An aspartate flanked by valine, alanine and leucine marks a helical patch on the target, a DUF4258 domain-containing protein from Calditrichota. A 75-residue minibinder is modelled against it, mainly through the binder's second helix.

Target sequence: MTHTTLSRHAQQRTGDRGISRVMIDAALAFGQKQRSDGSLYYIMTRRAVRDMLRVFQPDNPDRYRGLVVVCSPDKRTVITCFKNDNWTRKIRHKR

Starting binder: QPPVSEEEARKAFEELLKKDPFLAFSVAKFVVLQFESNPSPGATLPVNYLGKNEVIARALAGYFREKAEELEALQ

A model of the two together, with the target as the first chain:
Amino acid sequence: MTHTTLSRHAQQRTGDRGISRVMIDAALAFGQKQRSDGSLYYIMTRRAVRDMLRVFQPDNPDRYRGLVVVCSPDKRTVITCFKNDNWTRKIRHKR
Amino acid sequence: QPPVSEEEARKAFEELLKKDPFLAFSVAKFVVLQFESNPSPGATLPVNYLGKNEVIARALAGYFREKAEELEALQ
């Protein structure tokens, strides 16, 4: 079983940036997993959010889309987390 | 209908496991992560498939931990 600790960066994001611990846990459970540069990325794609919504109904599900959680390769530490807003910002500028 | 007892909740999860094992694995991981993120007794579990019943969810925490470990070991 995996017990996952938040790094200082990840803890700050939960407090300041509208990323909750529930959102991080959702990414770890439902997110699309990718390995990159020795880290594990858990990405809340549209499909991941759709799968989550079959079993979990948060108040604002759109906030989950685009969330990226980065873990150490042993899955014990969340190194950082962020929202991938560049894609949605580029679409808004295209109109 | 949301389950009203520990036994009904376990049965509902096992039916999900038959129908969609990948989703069932994600549910088990999510429940375990939520309990480890909030170790205080009586903490609210936001997993709606259990009907938001903290007593039932806590009673099943060991069961979900065991299932997540079994399913991860098959990977």

All structures and outcomes here are computed predictions, untested by experiment. Swaps always refer to the binder, and each variant is compared with the parent sequence, the best design so far.

## Variant 1

Problem: Does predicted binding increase, decrease or stay unchanged with L23V and E36L?

Solution: It decreases sharply. In helix 2, binder L23 rests against target R54 and V55, and binder E36 against target H3. The variant cannot be placed reliably, and neither swap can be blamed alone.

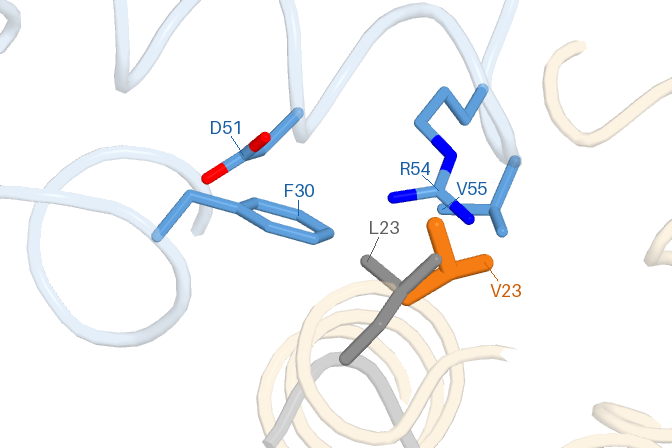
L23V near target R54 and V55, overlaid on the parent's pose, with the old side chain gray, the new one orange and target residues blue. These views use one predicted model apiece and draw its polar contacts as dashes; the text follows the consensus of the predictions, so the two can differ.

## Variant 2

Problem: Going by the prediction, are F30M and E72R a keep, a cut or a toss-up?

Solution: Cut; modelled binding is far worse, with no dependable pose. Binder F30 covers target D25, A26, A29, F30 and F56, while binder E72 in helix 3 pairs with target K75. Losing the ring or reversing the charge could each be costly.

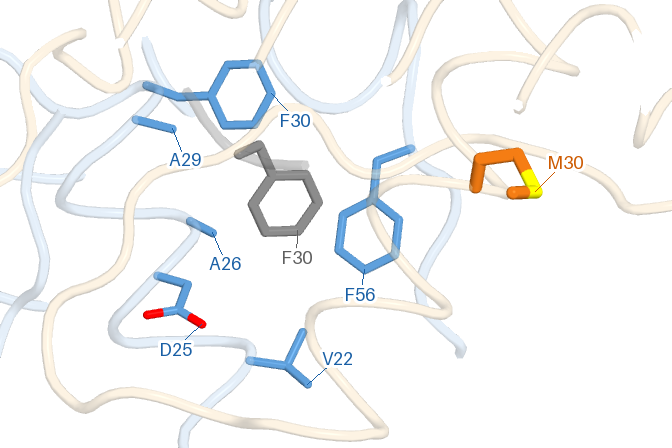
F30M near target A26, F30 and F56, overlaid on the parent's pose.

## Variant 3

Problem: Is predicted binding worse or better with Q34F, E36D and Y63L?

Solution: Much worse. Binder Q34 in helix 2 touches target V22 and hydrogen-bonds to target D25, binder E36 meets target H3, and binder Y63 has no stable contact. The variant's position is too uncertain to reveal a cause.

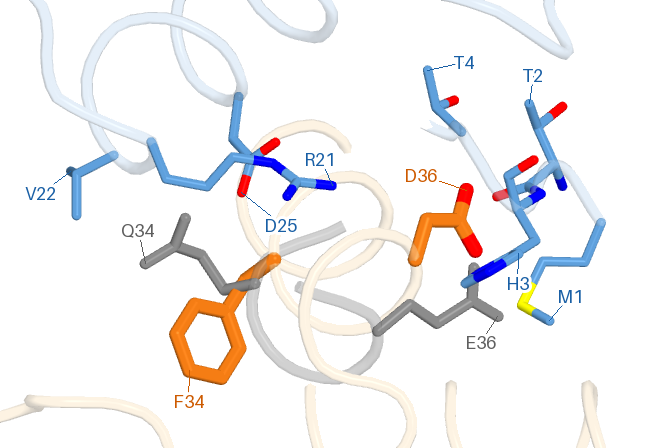
E36D and Q34F near target H3, V22 and D25, overlaid on the parent's pose.

## Variant 4

Problem: Are F30Y, L33S and Y49W likely to strengthen binding?

Solution: No, they are predicted to weaken it greatly, leaving no credible pose. Binder F30 gains a hydroxyl in mostly nonpolar surroundings, binder L33 loses the bulk that covers target D25 and L28, and binder Y49, grazing target V55, grows. Any could contribute.

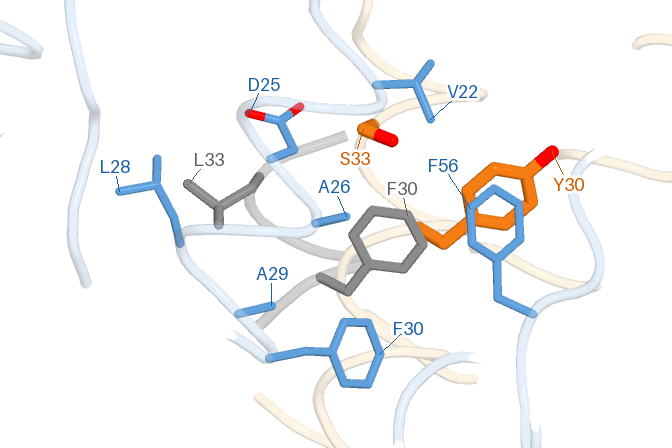
F30Y and L33S near target D25, L28 and F30, overlaid on the parent's pose.

## Variant 5

Problem: If we make V27S, P46W and R65V, do we lose predicted affinity?

Solution: Yes, it falls. Binder S27 still reaches target V55, but W46, on the binder's strand, drops proline's contacts with target V22 and F56. Binder V65 loses a faint touch on target M1. Poorer nonpolar packing is a plausible cause.

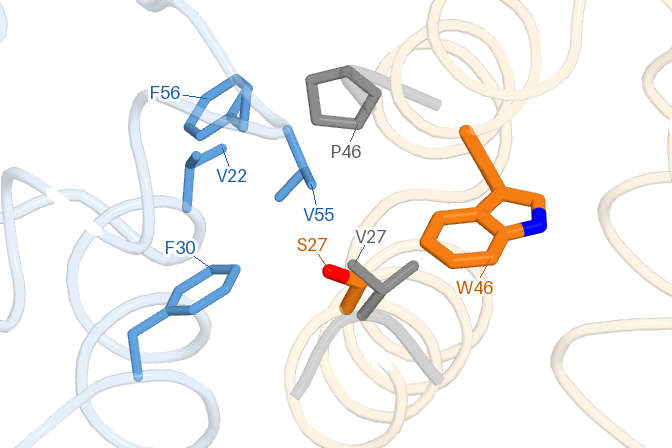
V27S and P46W near target V22, V55 and F56.

## Variant 6

Problem: How would you classify the effect of K29A on computed binding?

Solution: Greatly decreased, with no settled pose. Binder K29 in helix 2 lies against target A29. Its long carbon stem probably supplies packing that alanine cannot.

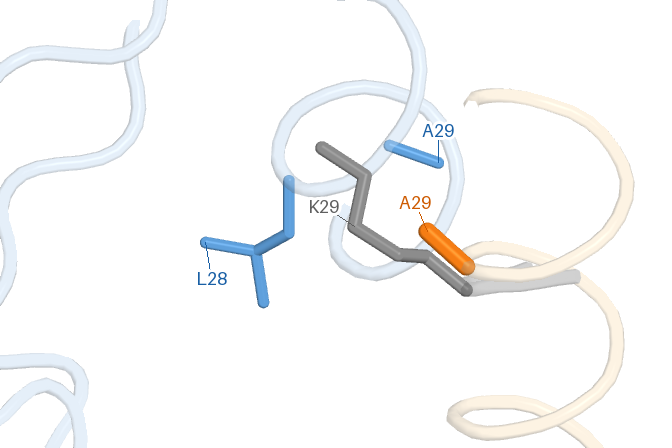
K29A near target L28 and A29.

## Variant 7

Problem: What is the model's call on Q34F alone?

Solution: Cut; predicted binding worsens drastically. A phenyl ring cannot reproduce glutamine's side-chain hydrogen bond to target D25, but without a trustworthy pose the cause stays open.

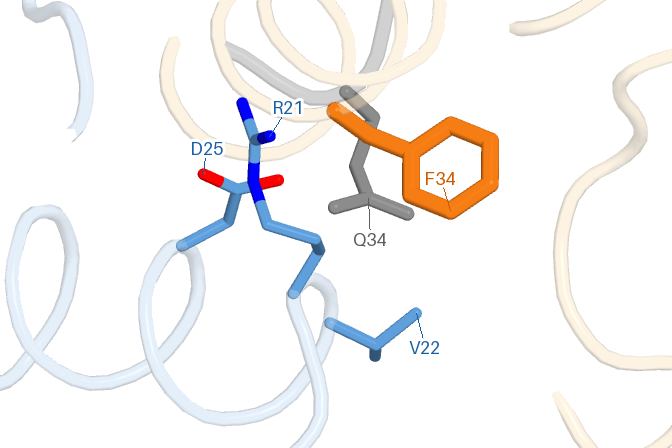
Q34F near target V22 and D25.

## Variant 8

Problem: Is modelled binding better or worse with D20Y?

Solution: Far worse, and the binder's placement becomes uncertain. Binder D20, in the loop before helix 2, forms a salt bridge with target R54. Neutral tyrosine cannot, which likely explains the loss.

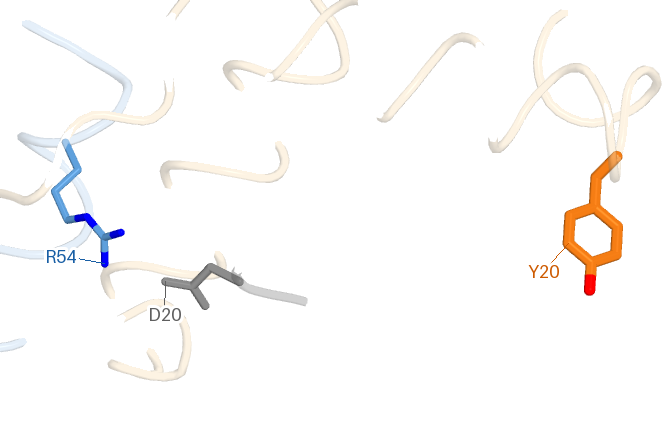
D20Y near target R54, overlaid on the parent's pose.

## Variant 9

Problem: Is L23F expected to strengthen binding?

Solution: No, it is probably neutral. Binder F23 keeps leucine's contacts with target R54 and V55 and adds target D51. There seems to be room for a ring but little reward, so the parent sequence stays.

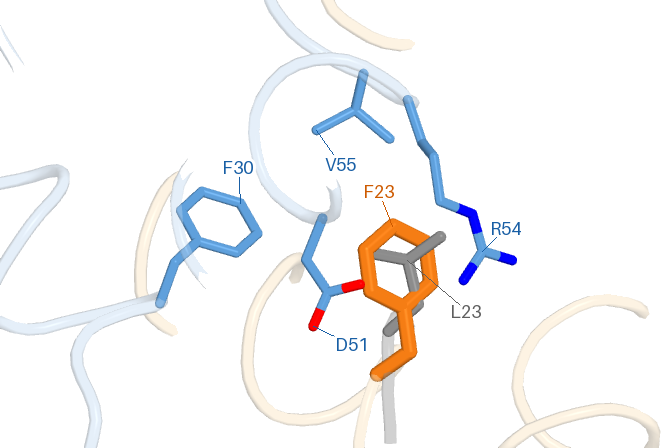
L23F near target D51, R54 and V55.

## Variant 10

Problem: Do Q34F, E36D and E69K cost predicted affinity?

Solution: Yes, a great deal, and no reliable pose emerges. Besides altering the contacts with target V22, D25 and H3, this replaces binder E69, which hydrogen-bonds to the backbone of target M1. The effects cannot be separated.

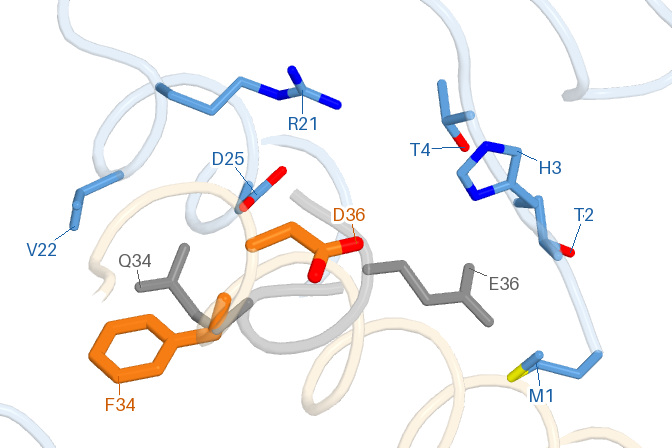
E36D and Q34F near target H3, V22 and D25, overlaid on the parent's pose.

## Variant 11

Problem: Classify predicted binding with D20Y and R65K: up, down or unchanged?

Solution: Far down, with no convincing placement. Binder R65 only brushes target M1, and lysine keeps its charge. D20Y, which removes the salt bridge to target R54, does comparable damage alone.

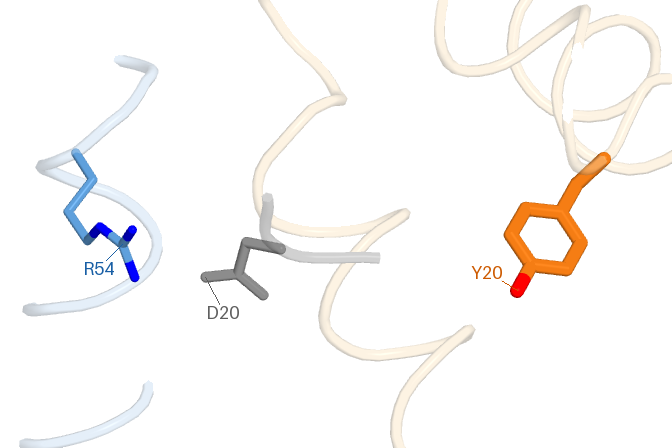
D20Y beside target R54, overlaid on the parent's pose.

## Variant 12

Problem: Keep or cut L33M, Q34E and E69Q?

Solution: Cut; computed binding is far worse and the pose unresolved. Binder E34 would bring a negative charge beside target D25, and repulsion is one possible reason. The swaps facing target L28 and M1 may also matter.

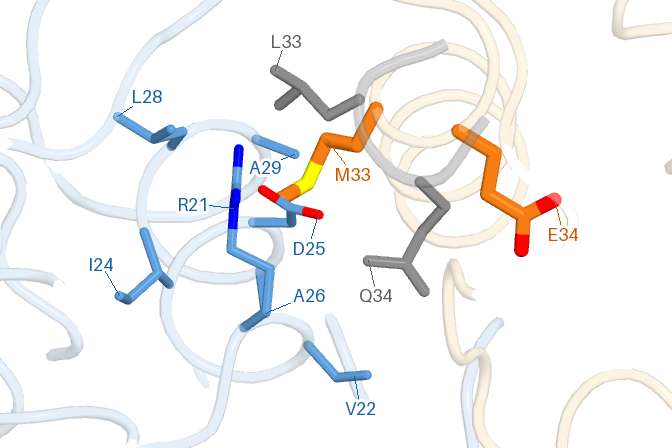
L33M and Q34E near target D25 and L28, overlaid on the parent's pose.

## Variant 13

Problem: Is predicted binding worse or better with E36D, A59E and A68Y?

Solution: Better, and this becomes the parent sequence. Binder D36 stays against target H3. In helix 3, binder E59 has no lasting contact and Y68 just reaches target M1 and T2. Elsewhere, binder K29 gains target L28, and binder N48 packs against target V55 and forms a backbone-to-backbone hydrogen bond with it. The binder may be seated better, though no single swap earns the credit.

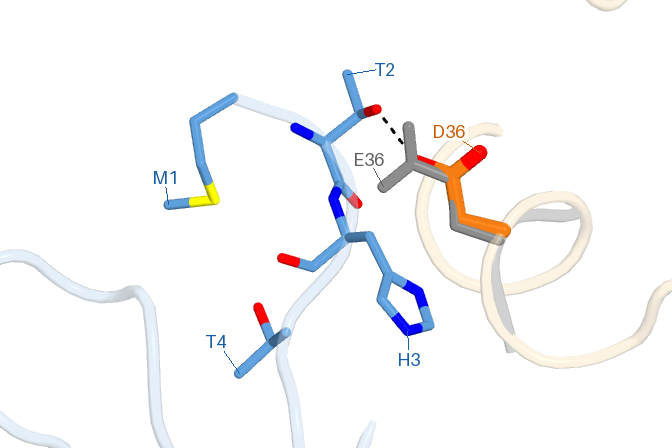
E36D near target H3 and T4.

## Variant 14

Problem: Are L16F, F30Y and L33I likely to strengthen binding?

Solution: No, a large drop is predicted. Binder Y30 keeps phenylalanine's contacts, and F16 in helix 1 presses more firmly on target V55. However, binder I33 loses target L28, and binder N48 lets go of target V55, perhaps crowded out by the new ring.

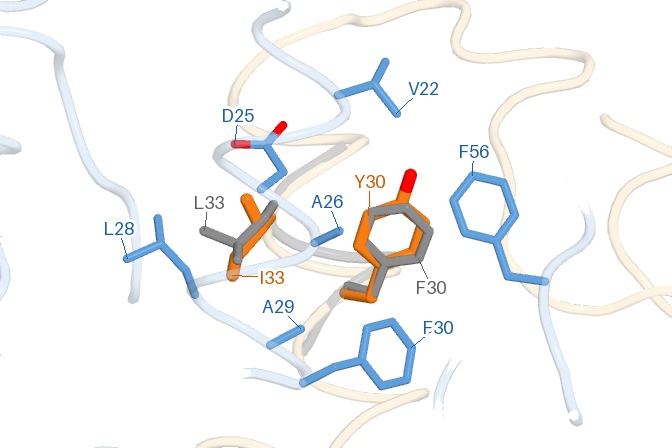
F30Y and L33I near target D25, L28 and F30.

## Variant 15

Problem: If we make K29R, L33I and N48D, is modelled affinity lost?

Solution: Yes, heavily. Binder R29 adds a hydrogen bond to the backbone of target A29, but neither it nor binder I33 packs against target L28. Binder D48 leaves target V55, and binder S37 loses its bond to target D25. These losses apparently outweigh the gain.

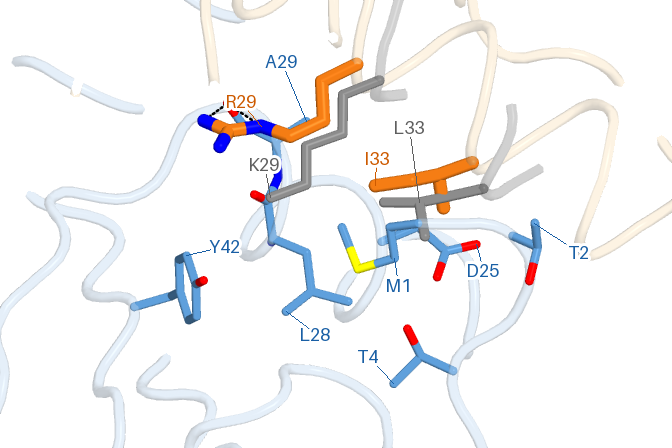
K29R and L33I near target D25, L28 and A29.

## Variant 16

Problem: Classify the predicted effect of Q34K, P46T and Y49I on binding.

Solution: Strongly decreased. Binder K34 touches target V22 but forms no salt bridge with target D25 to replace glutamine's hydrogen bond. On the binder's strand, T46 only skims target F56 and I49 loses target V55, suggesting a looser fit.

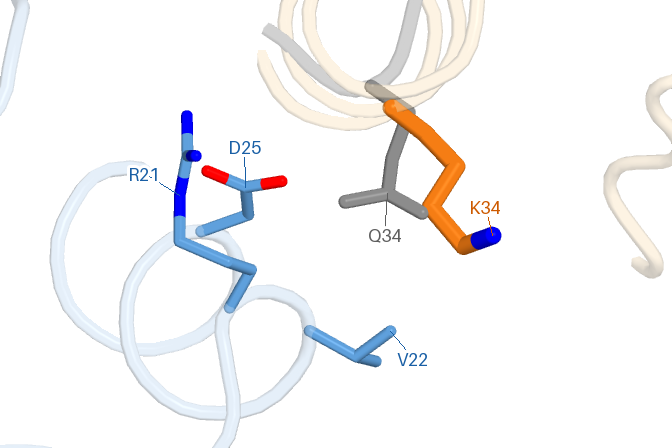
Q34K near target V22 and D25.

## Variant 17

Problem: What is the call on L33E, Q34F and Y68H?

Solution: Cut; predicted binding collapses, along with confidence in the pose. Binder E33 would put a charge where leucine covers target L28 and acidic D25, a likely mismatch. The other swaps, near target D25 and M1, cannot be judged separately here.

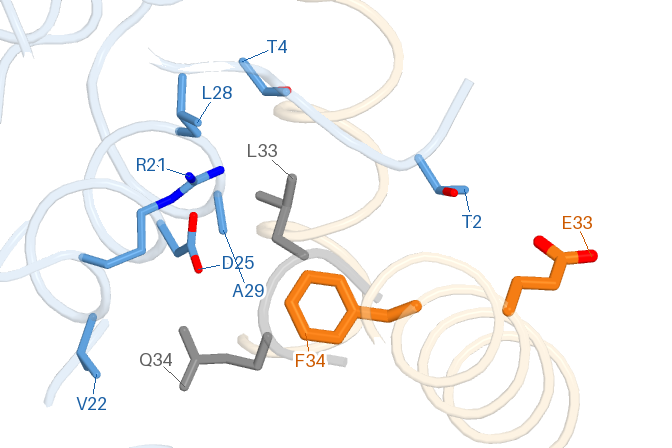
L33E and Q34F near target D25 and L28, overlaid on the parent's pose.

## Variant 18

Problem: Is modelled binding worse or better with Q34F alone on this parent sequence?

Solution: Far better, and it is carried forward. Binder F34 trades the side-chain hydrogen bond to target D25 for packing against target V22, which binder F30 now also reaches. The two rings plausibly bury that valine together. The same swap fares badly in variant 7, so its benefit depends on the background of E36D, A59E and A68Y.

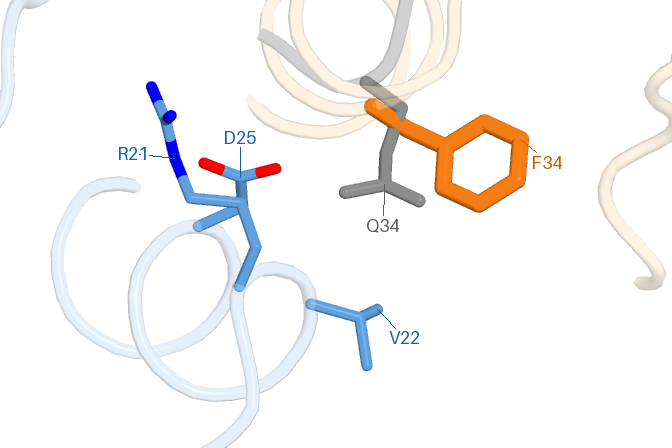
Q34F beside target V22 and D25.

## Variant 19

Problem: Are S37L and Y49I likely to strengthen binding?

Solution: Yes, a gain is predicted, and both are kept. At the end of helix 2, binder S37 hydrogen-bonds to target R21 and D25. Leucine instead packs against target T4, T5, L6 and D25, while its backbone bonds to target R21. Binder D36 gains a hydrogen bond to target H3, though binder S26 loses one to target A29. Binder position 49 has no stable contact before or after, so leucine's added packing is the likelier cause, although it is not tested alone.

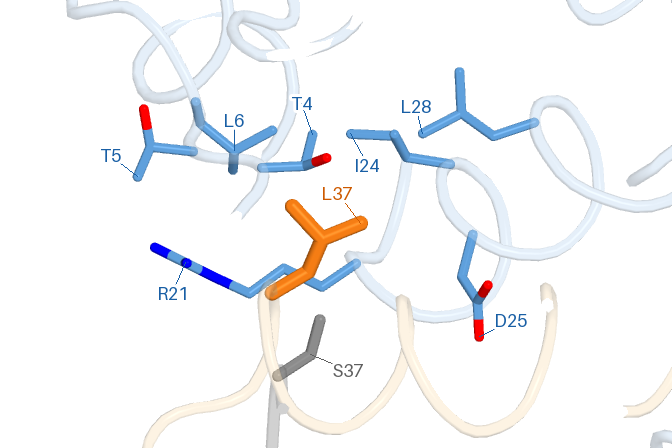
S37L near target T4, T5, L6 and D25.

## What the target wants

The best design overall is variant 19, carrying Q34F, E36D, S37L, Y49I, A59E and A68Y. It is predicted to bind far better than the start, with a confidently modelled interface.

Final binder: QPPVSEEEARKAFEELLKKDPFLAFSVAKFVVLFFDLNPSPGATLPVNILGKNEVIARELAGYFREKYEELEALQ

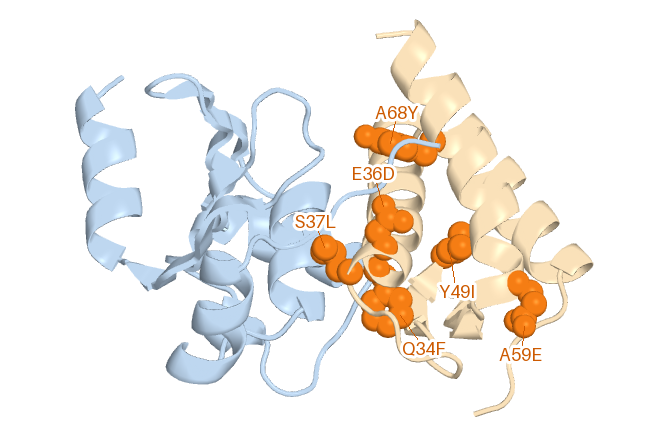
The final complex, with the target pale blue, the binder pale orange and side chains changed from the start as orange spheres.

The predictions favor a largely nonpolar face on binder helix 2. It has phenylalanine at 30 over target A26, F30 and F56, leucine at 33 on target L28, and leucine at 37 against target T4 to L6. Phenylalanine at 34 suits target V22, but is favored only with the swaps of variant 13 present. Binder V27 and a leucine or phenylalanine at 23 cover target V55, and K29 lies along target A29.

Polar contacts frame this face: binder D20 with target R54, D36 and R65 with target H3, E72 with target K75, and the backbone of N48 with target V55.

The predictions argue most directly against D20Y and K29A. Replacing binder F30, L33 or P46, or putting a charge at 34, also accompanies weaker predicted binding, though always alongside other swaps.